Researcher: A lone tryptophan sits in a mostly helical site on this target, a VapC toxin family PIN domain ribonuclease from a Candidatus Verstraetearchaeota archaeon.

The target sequence is: MRRVVVDSSVIVKWAIPEDFSENAVKILRDMGLGVVSLYAPTLALSEVSNVLWKYVLKGFLTSDQAKKAIDLISSIDVSYVKEDWRQLEDALAIALDESISVYDALYVVLAKELNAELVTADEKLYQYAKKRVNAFFISSYR

The starting 65-residue minibinder is: MIKKKTVEFEGREFEVEVEQNPNTGRAYAFAELVDDDGEIIARALLKAKDVDDDNIEVRHLALRR

Predicted starting complex, target first:
Amino acid sequence: MRRVVVDSSVIVKWAIPEDFSENAVKILRDMGLGVVSLYAPTLALSEVSNVLWKYVLKGFLTSDQAKKAIDLISSIDVSYVKEDWRQLEDALAIALDESISVYDALYVVLAKELNAELVTADEKLYQYAKKRVNAFFISSYR
Amino acid sequence: MIKKKTVEFEGREFEVEVEQNPNTGRAYAFAELVDDDGEIIARALLKAKDVDDDNIEVRHLALRR
């Protein structure tokens, strides 16, 4: 069974129809059928919530829609992995070497440790991650 | 195994196809609910212990403002 790490850019698209929403839904359906198992760092929980908050501030969602989006997302079977200091040491080394954030590096560390694919709709994360792990931009997910 | 389940949203009934995950045994469905004009009005996630379970957890997100 394939292991797939997803980031907040993918997770939000399960609730909110936006660019590449169909690709994100395929990932969700594959999990429901047992084709893949889904993983994310616990950081993703905060990132998703913050994206929804920004959407409310910009008028793209109502407050009720944002609350319902979190409720829906929270019911999806994703394994949220709490980082430890060893993982953070690895993430810091990558961040320093690649001049990227520790937050982005943590997704790469998790994918490496799980021997997982990393799928993202964030072009910047994809460009860094493909150098180190089996990473795909969301439109290339199969 | 695919089973049809009924979901209610805003006083309407929708038929949704639910499949069982062979690894966990849980049944899931992701559905876009459409009105009589074919317009998508909500997203729904359904979860059940298995495809034969009548106790279905449903989460809705209305797409209308």
């Amino acid at each position: 069974m394939r292991r797939v790490v997803v980031d907040s850019s993918v997770i939000v698209k399960w609730a909110i129809p936006e660019d590449f929403s169909e690709n994100a839904v395929k990932i969700l359906r594959d999990m429901g059928l047992g084709v893949v198992s889904l993983y994310a760092p616990t950081l993703a929980l905060s990132e998703v919530s913050n994206v929804l908050w920004k959407y409310v501030l910009k008028g793209f969602l109502t407050s009720d829609q944002a609350k319902k989006a979190i409720d829906l997302i929270s019911s999806i079977d994703v394994s949220y992995v709490k980082e430890d200091w060893r993982q953070l040491e690895d993430a810091l080394a990558i961040a320093l070497d690649e001049s990227i954030s520790v937050y982005d590096a943590l997704y790469v560390v998790l994918a490496k440790e799980l021997n997982a694919e990393l799928v993202t709709a964030d072009e910047k994360l994809y460009q860094y991650a493909k150098k180190r792990v089996n990473a795909f931009f969301i439109s290339s997910y199969r | 195994m695919i089973k049809k389940k009924t979901v209610e949203f805003e006083g309407r009934e929708f038929e949704v196809e639910v499949e069982q995950n062979p690894n966990t045994g849980r049944a899931y469905a992701f559905a876009e609910l459409v009105d009589d004009d074919g317009e998508i009005i909500a997203r729904a996630l359904l979860k059940a212990k298995d495809v034969d379970d009548d106790n279905i957890e449903v989460r809705h997100l209305a797409l209308r403002r």

Modeller: All structures and binding outcomes here are computed, not measured. Each mutant is compared with the parent sequence, meaning the best design so far.

Researcher: What happens to affinity when N21G and L45M enter the binder?

Modeller: Predicted affinity falls sharply. In the parent, Asn21 hydrogen-bonds to the backbone of target Met31 and touches Gly32 and Leu33, while binder Leu45 rests against target Ser75 and Ile76. The mutant has no reliable placement, and the two mutations' effects cannot be separated.

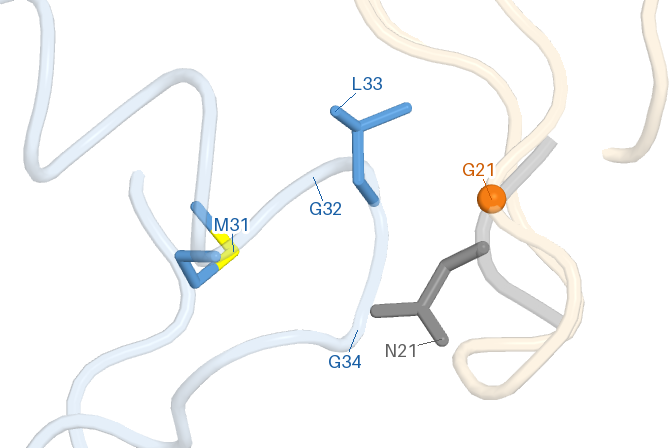
N21G near target Met31 to Gly34, with the old side chain gray, the new one orange and target residues blue. The close-ups each come from a single predicted structure, whose polar contacts are dashed; a bond that most other predictions lack is treated as absent in the text.

Researcher: What is the verdict on R43A: tighter, looser or the same?

Modeller: Much looser, by prediction. Binder Arg43 hydrogen-bonds to the target's Ser21 and the backbone of Lys13 and Trp14, and lies against Ala15 and Pro17. Alanine lacks both the reach and the side-chain donors, which probably explains why no dependable complex emerges.

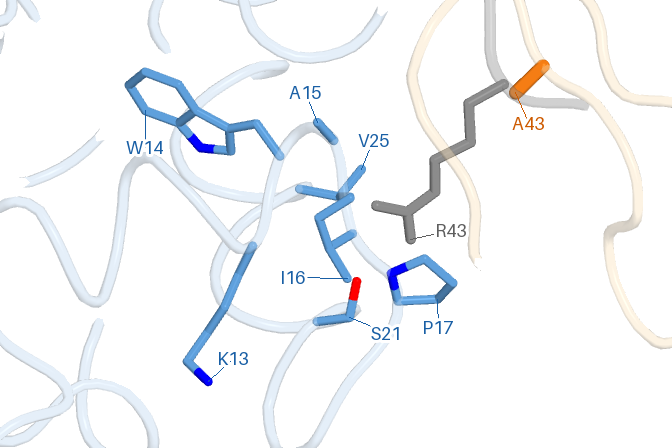
R43A laid onto the parent's pose, near target Lys13, Trp14, Pro17 and Ser21.

Researcher: How does binding shift with R43Y and E57D?

Modeller: It shifts far downward in the model, leaving the pose uncertain. Binder Glu57 has no lasting target contact to lose, so suspicion falls on Tyr43, whose hydroxyl cannot reproduce arginine's spread of hydrogen bonds.

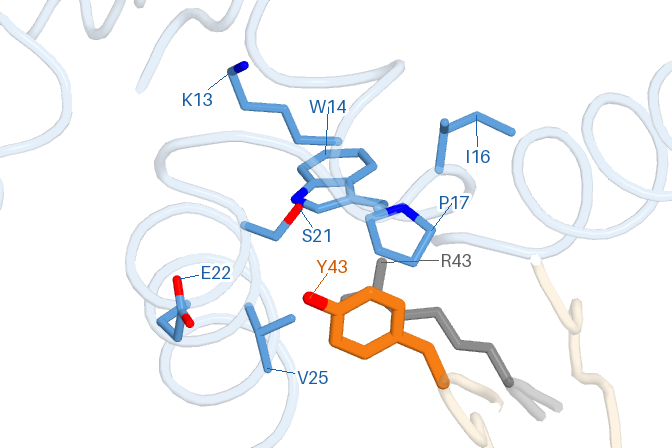
R43Y near target Lys13, Trp14, Pro17 and Ser21.

Researcher: Does pairing R43Y with N21M improve or spoil binding?

Modeller: It is expected to spoil it badly. The binder gives up both the arginine and the Asn21 amide that bonds to target Met31. Methionine cannot stand in as a donor, and no trustworthy pose results.

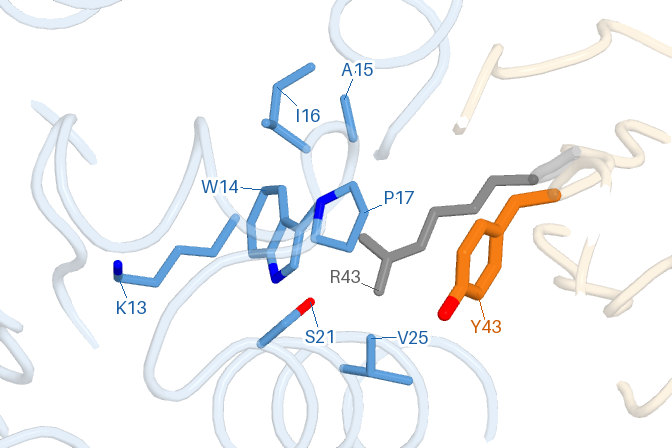
R43Y laid onto the parent's pose, near target Lys13, Trp14 and Ser21.

Researcher: What do R43F and L61A do to affinity?

Modeller: Computed affinity drops steeply, with no settled placement. Phenylalanine's ring offers no hydrogen-bond donor, and alanine trims away most of binder Leu61, which nestles among target Ala15, Gln65, Lys68 and Ala69. Either loss could contribute.

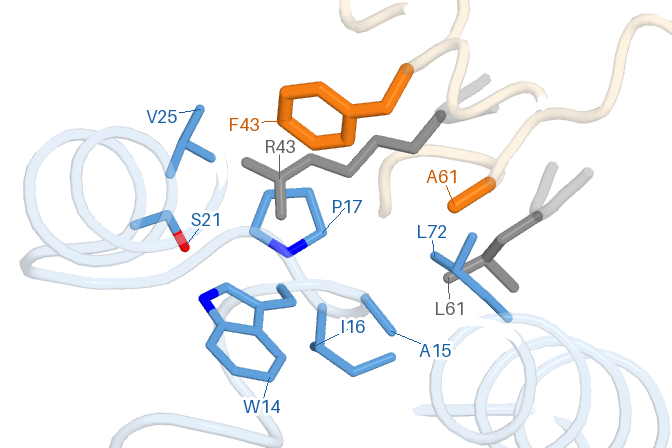
R43F and L61A, with target Trp14, Ala15, Pro17, Ser21 and Leu72.

Researcher: Tighter, looser or the same with D50S?

Modeller: About the same, as predicted. This binder loop position makes no sustained target contact as aspartate or serine, so its charge seems to matter little. The parent stays.

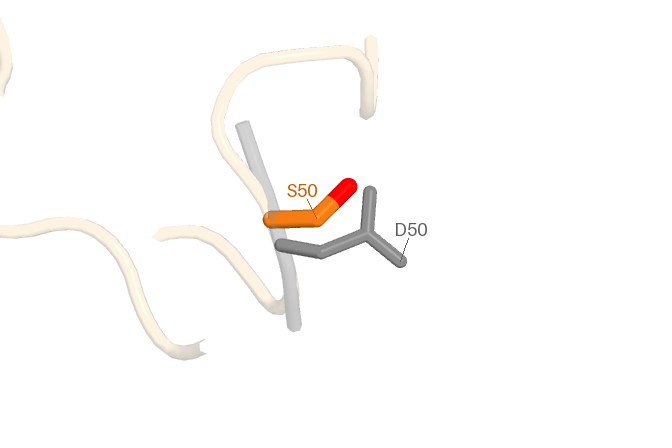
D50S, with no target residue close enough to draw.

Researcher: Which way does R43V move binding?

Modeller: Far downward, in the prediction, and the binder's placement is unreliable. Short, nonpolar valine presumably leaves the target's Ser21 and backbone carbonyls without the partner they have in arginine.

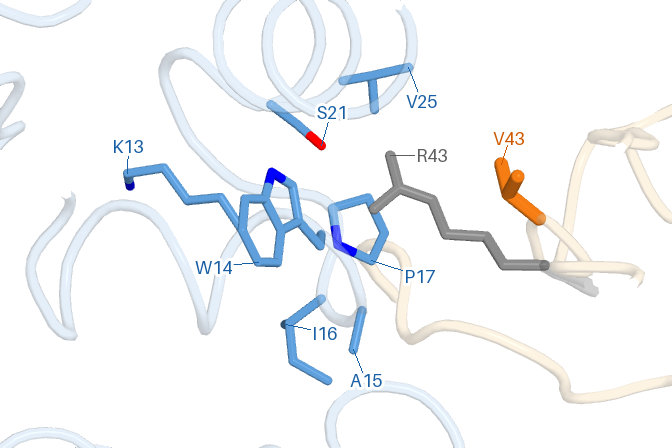
R43V laid onto the parent's pose, near target Lys13, Trp14 and Ser21.

Researcher: Do R43Q and L61M help or harm?

Modeller: They harm modelled binding greatly, and no convincing pose remains. Glutamine can donate hydrogen bonds but is shorter than arginine and uncharged, so polarity alone may not suffice. The more flexible methionine at binder position 61 could share the blame.

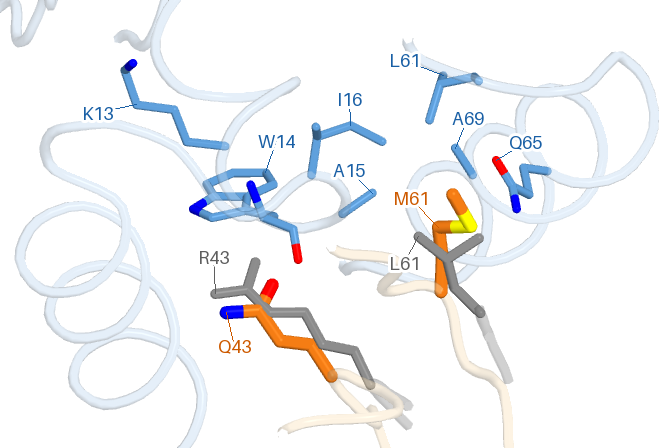
L61M and R43Q, with the target's Lys13, Trp14, Ala15, Gln65 and Ala69.

Researcher: What happens to affinity with L61V and A62S?

Modeller: Predicted affinity rises, and this mutant becomes the parent sequence. Binder Val61 keeps target Gln65, Lys68 and Ala69 and trades Ala15 for Leu72, which binder Leu45 now touches too. Ser62 retains alanine's backbone hydrogen bond to target Gln65. Branched valine suits a strand and may seat better against this helix, though neither mutation is isolated. The gain comes despite some losses, including the hydrogen bonds from binder Arg43 to target Trp14 and binder Arg65 to target Gly59.

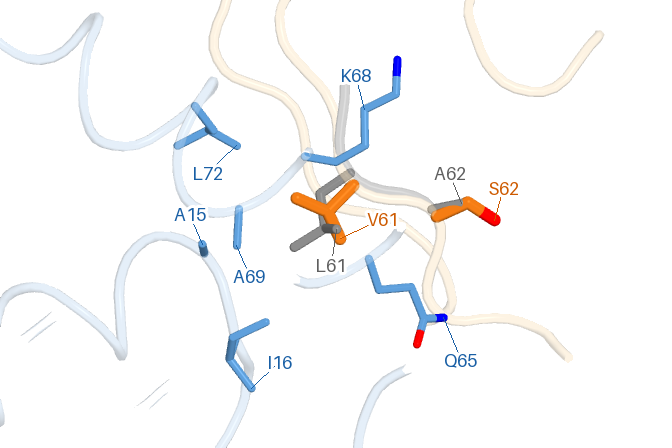
L61V and A62S near target Gln65, Lys68, Ala69 and Leu72.

Researcher: And the verdict on I40V?

Modeller: Essentially the same computed binding. Binder Ile40 touches target Pro17 from a loop, and the shorter valine lets go, so that contact appears dispensable. The parent keeps isoleucine.

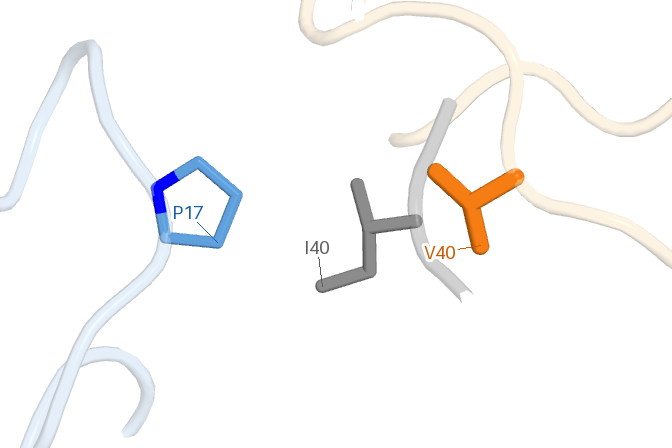
I40V beside target Pro17.

Researcher: How does binding shift with R43P and L63Y?

Modeller: It is predicted to shift far downward, with no credible pose. Proline removes arginine's bonds to target Lys13 and Ser21 and fits poorly within a strand. Tyrosine also adds bulk where binder Leu63 meets target Pro17.

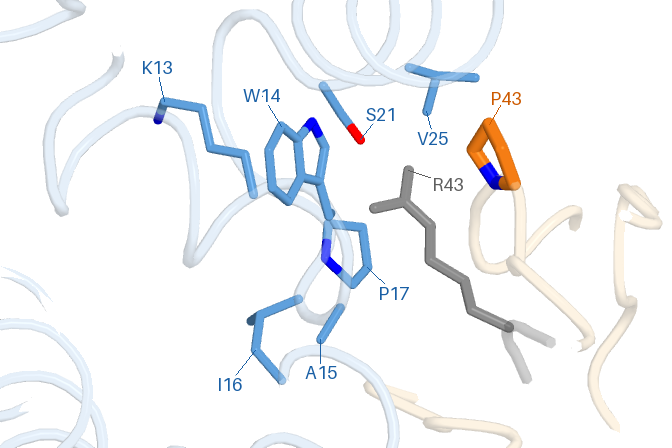
R43P laid onto the parent's pose, near target Lys13, Pro17 and Ser21.

Researcher: Does L45Y tend to improve or spoil binding?

Modeller: It improves predicted binding greatly and joins the parent sequence. Leucine here touches target Leu72 and Ser75; tyrosine keeps both and extends to Leu28 and Ile76. The larger ring probably fills a largely hydrophobic space between target helices. Binder Arg43 also regains its bond to target Trp14, although binder Val61 slips off target Ala69.

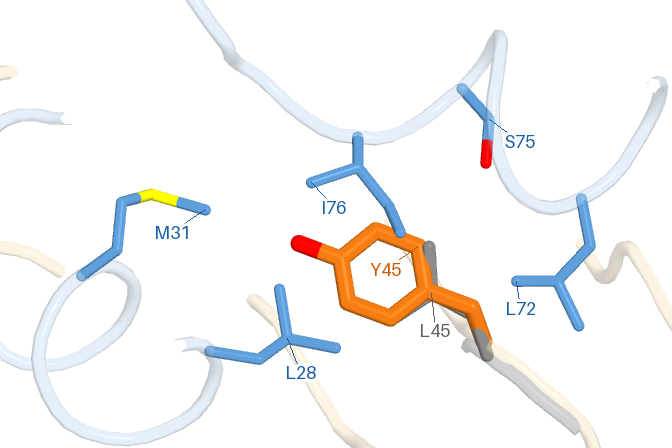
L45Y among target Leu28, Met31, Leu72, Ser75 and Ile76.

Researcher: What does Y28V do to affinity?

Modeller: Modelled affinity falls a long way. Binder Tyr28 lies over target Gly32 and hydrogen-bonds to Asp77, whereas valine touches Gly32 and Leu33 and loses Asp77. Nearby, the binder's hydrogen bonds move from the backbone of target Met31, Gly32 and Gly34 to that of Leu33. Glycine leaves a flat patch on a helix, which valine may cover less well than a ring.

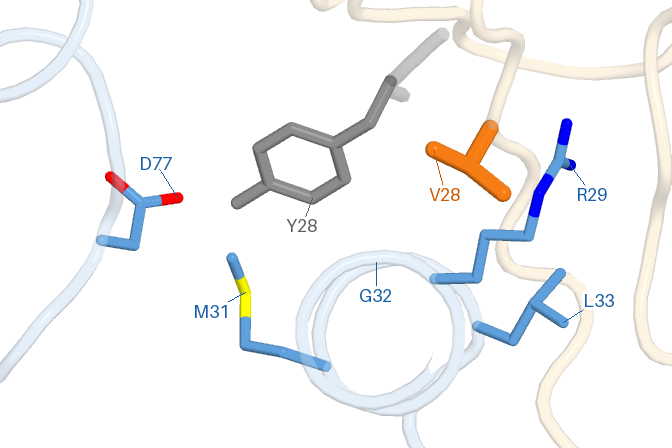
Y28V near target Arg29, Gly32, Leu33 and Asp77.

Researcher: Tighter, looser or the same with V7I and Y28F?

Modeller: Tighter, by prediction, and both are carried forward. Binder Phe28 gives up target Asp77 and spreads over Arg29, Gly32 and Leu33. Binder Pro22 picks up target Leu33, and binder Val61 gains target Ala69 and Leu72, while binder Asn21 and Asn23 lose hydrogen bonds. Position 7 stays off the interface, so phenylalanine is the likelier cause, though not a proven one. The tyrosine hydroxyl appears unnecessary, suggesting that valine's problem is the missing ring.

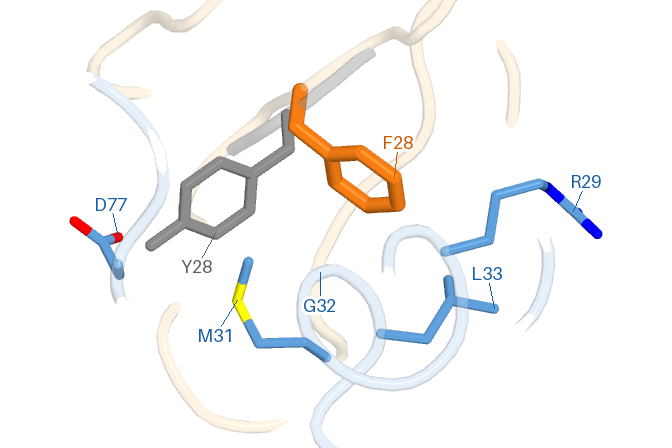
Y28F near target Arg29, Gly32, Leu33 and Asp77.

Researcher: Does binding shift with I2K and H60F?

Modeller: It hardly shifts in the model, and the parent stands. Lysine replaces a noncontacting binder isoleucine and puts a like charge near target Arg29. Binder His60 only grazes target Lys68 and Leu72, and phenylalanine grazes just Lys68. Both positions seem peripheral.

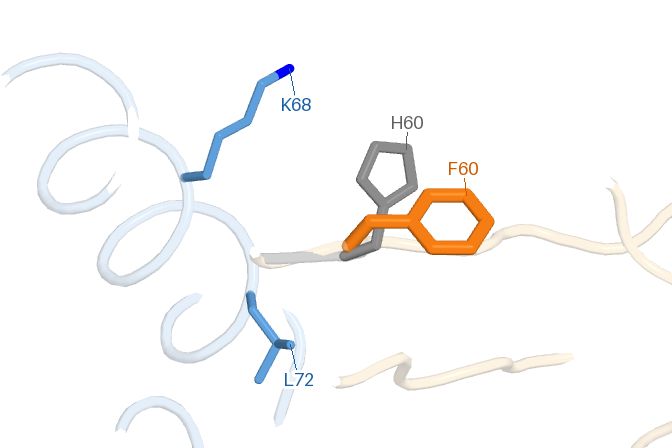
H60F near target Lys68 and Leu72.

Researcher: Do F30Y and S62E improve or spoil it?

Modeller: They are expected to weaken binding. Binder Tyr30 meets target Val25 and Leu28 just as phenylalanine does, and binder Glu62 keeps the backbone bond to target Gln65. Binder Arg43 swaps a backbone partner, target Trp14, for Ile16. A hydroxyl beside nonpolar residues may be costly, but these contacts do not clearly explain the decline.

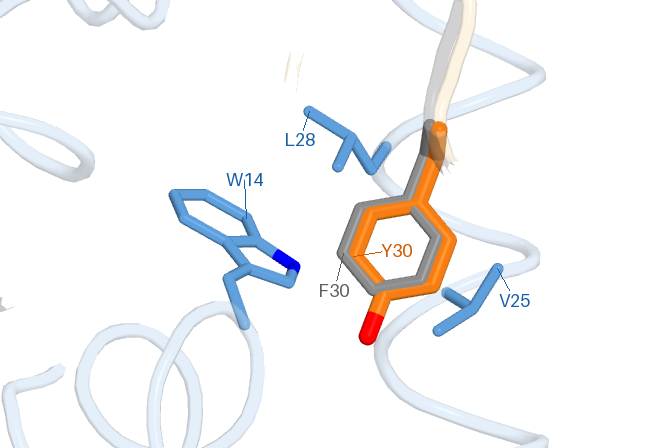
F30Y near target Trp14, Val25 and Leu28.

Researcher: What happens to affinity with R43W and L63V?

Modeller: Predicted affinity falls heavily. Binder Trp43 leans against target Trp14, Pro17 and Ser21 but makes none of arginine's hydrogen bonds, suggesting that bulk cannot replace them. Binder Val63 only brushes target Pro17 and Gln65, and binder Lys47 and Arg59 lose their packing against target Ser75.

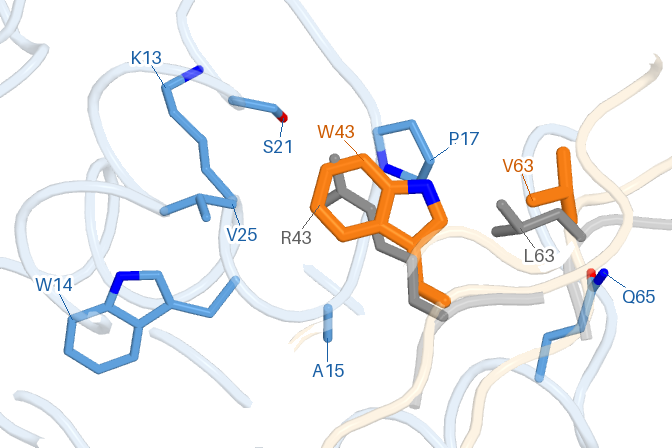
R43W and L63V, with target Lys13, Trp14, Pro17, Ser21 and Gln65.

Researcher: What is the verdict on F28M and L63P?

Modeller: Far looser, as modelled. Binder Met28 keeps the ring's partners and adds target Leu28, but binder Pro63 abandons target Pro17. Binder Arg43 loses target Ser21, and binder Tyr45 loses target Leu72. A flexible chain replacing the ring, a stiffened loop, or both could be responsible.

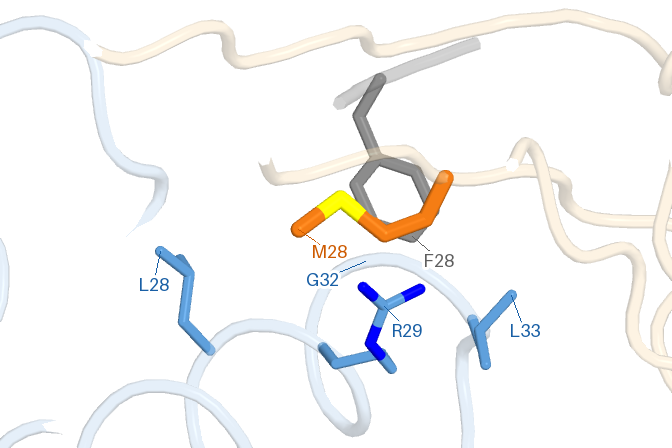
F28M near target Leu28, Arg29, Gly32 and Leu33.

Researcher: Which design comes out best overall?

Modeller: The one carrying V7I, Y28F, L45Y, L61V and A62S. Its predicted binding is far better than the start's, and its interface is modelled with confidence.

Its sequence is: MIKKKTIEFEGREFEVEVEQNPNTGRAFAFAELVDDDGEIIARAYLKAKDVDDDNIEVRHVSLRR

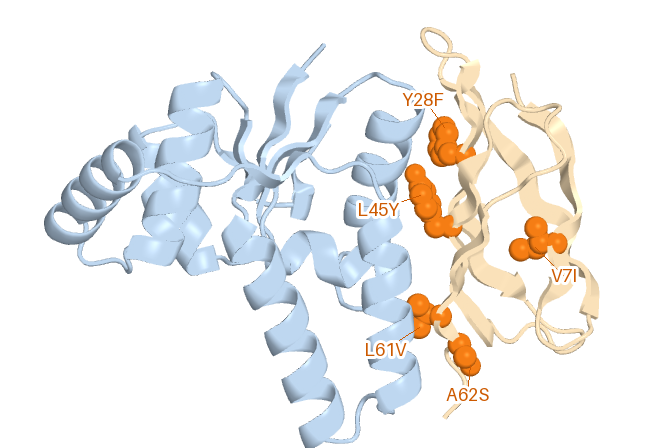
The final complex, with the target pale blue, the binder pale orange and side chains that differ from the start as orange spheres.

Researcher: So what does this target want from a binder?

Modeller: The predictions favor a sheet combining a polar anchor with well-fitted hydrophobic side chains. The anchor is binder Arg43, whose long, donor-rich side chain reaches the target's Ser21 and the backbone of Lys13 and Trp14. Every mutant replacing it fares far worse, including those with alanine or valine alone.

Binder position 45 favors a large ring, with tyrosine spanning target Leu28, Leu72, Ser75 and Ile76. Phenylalanine suits binder position 28, over target Arg29, Gly32 and Leu33, and position 30, against target Val25 and Leu28. Compact Val61, introduced together with Ser62, fits target Lys68, Ala69 and Leu72. Binder Glu19, Lys47 and Arg59 form salt bridges with target Arg29, Asp77 and Asp71 respectively, though no mutant tests them.

The predictions argue against removing Arg43 or the ring at binder position 28. They also favor leaving binder Leu63 against target Pro17, more tentatively, since it only ever changes alongside another interface residue.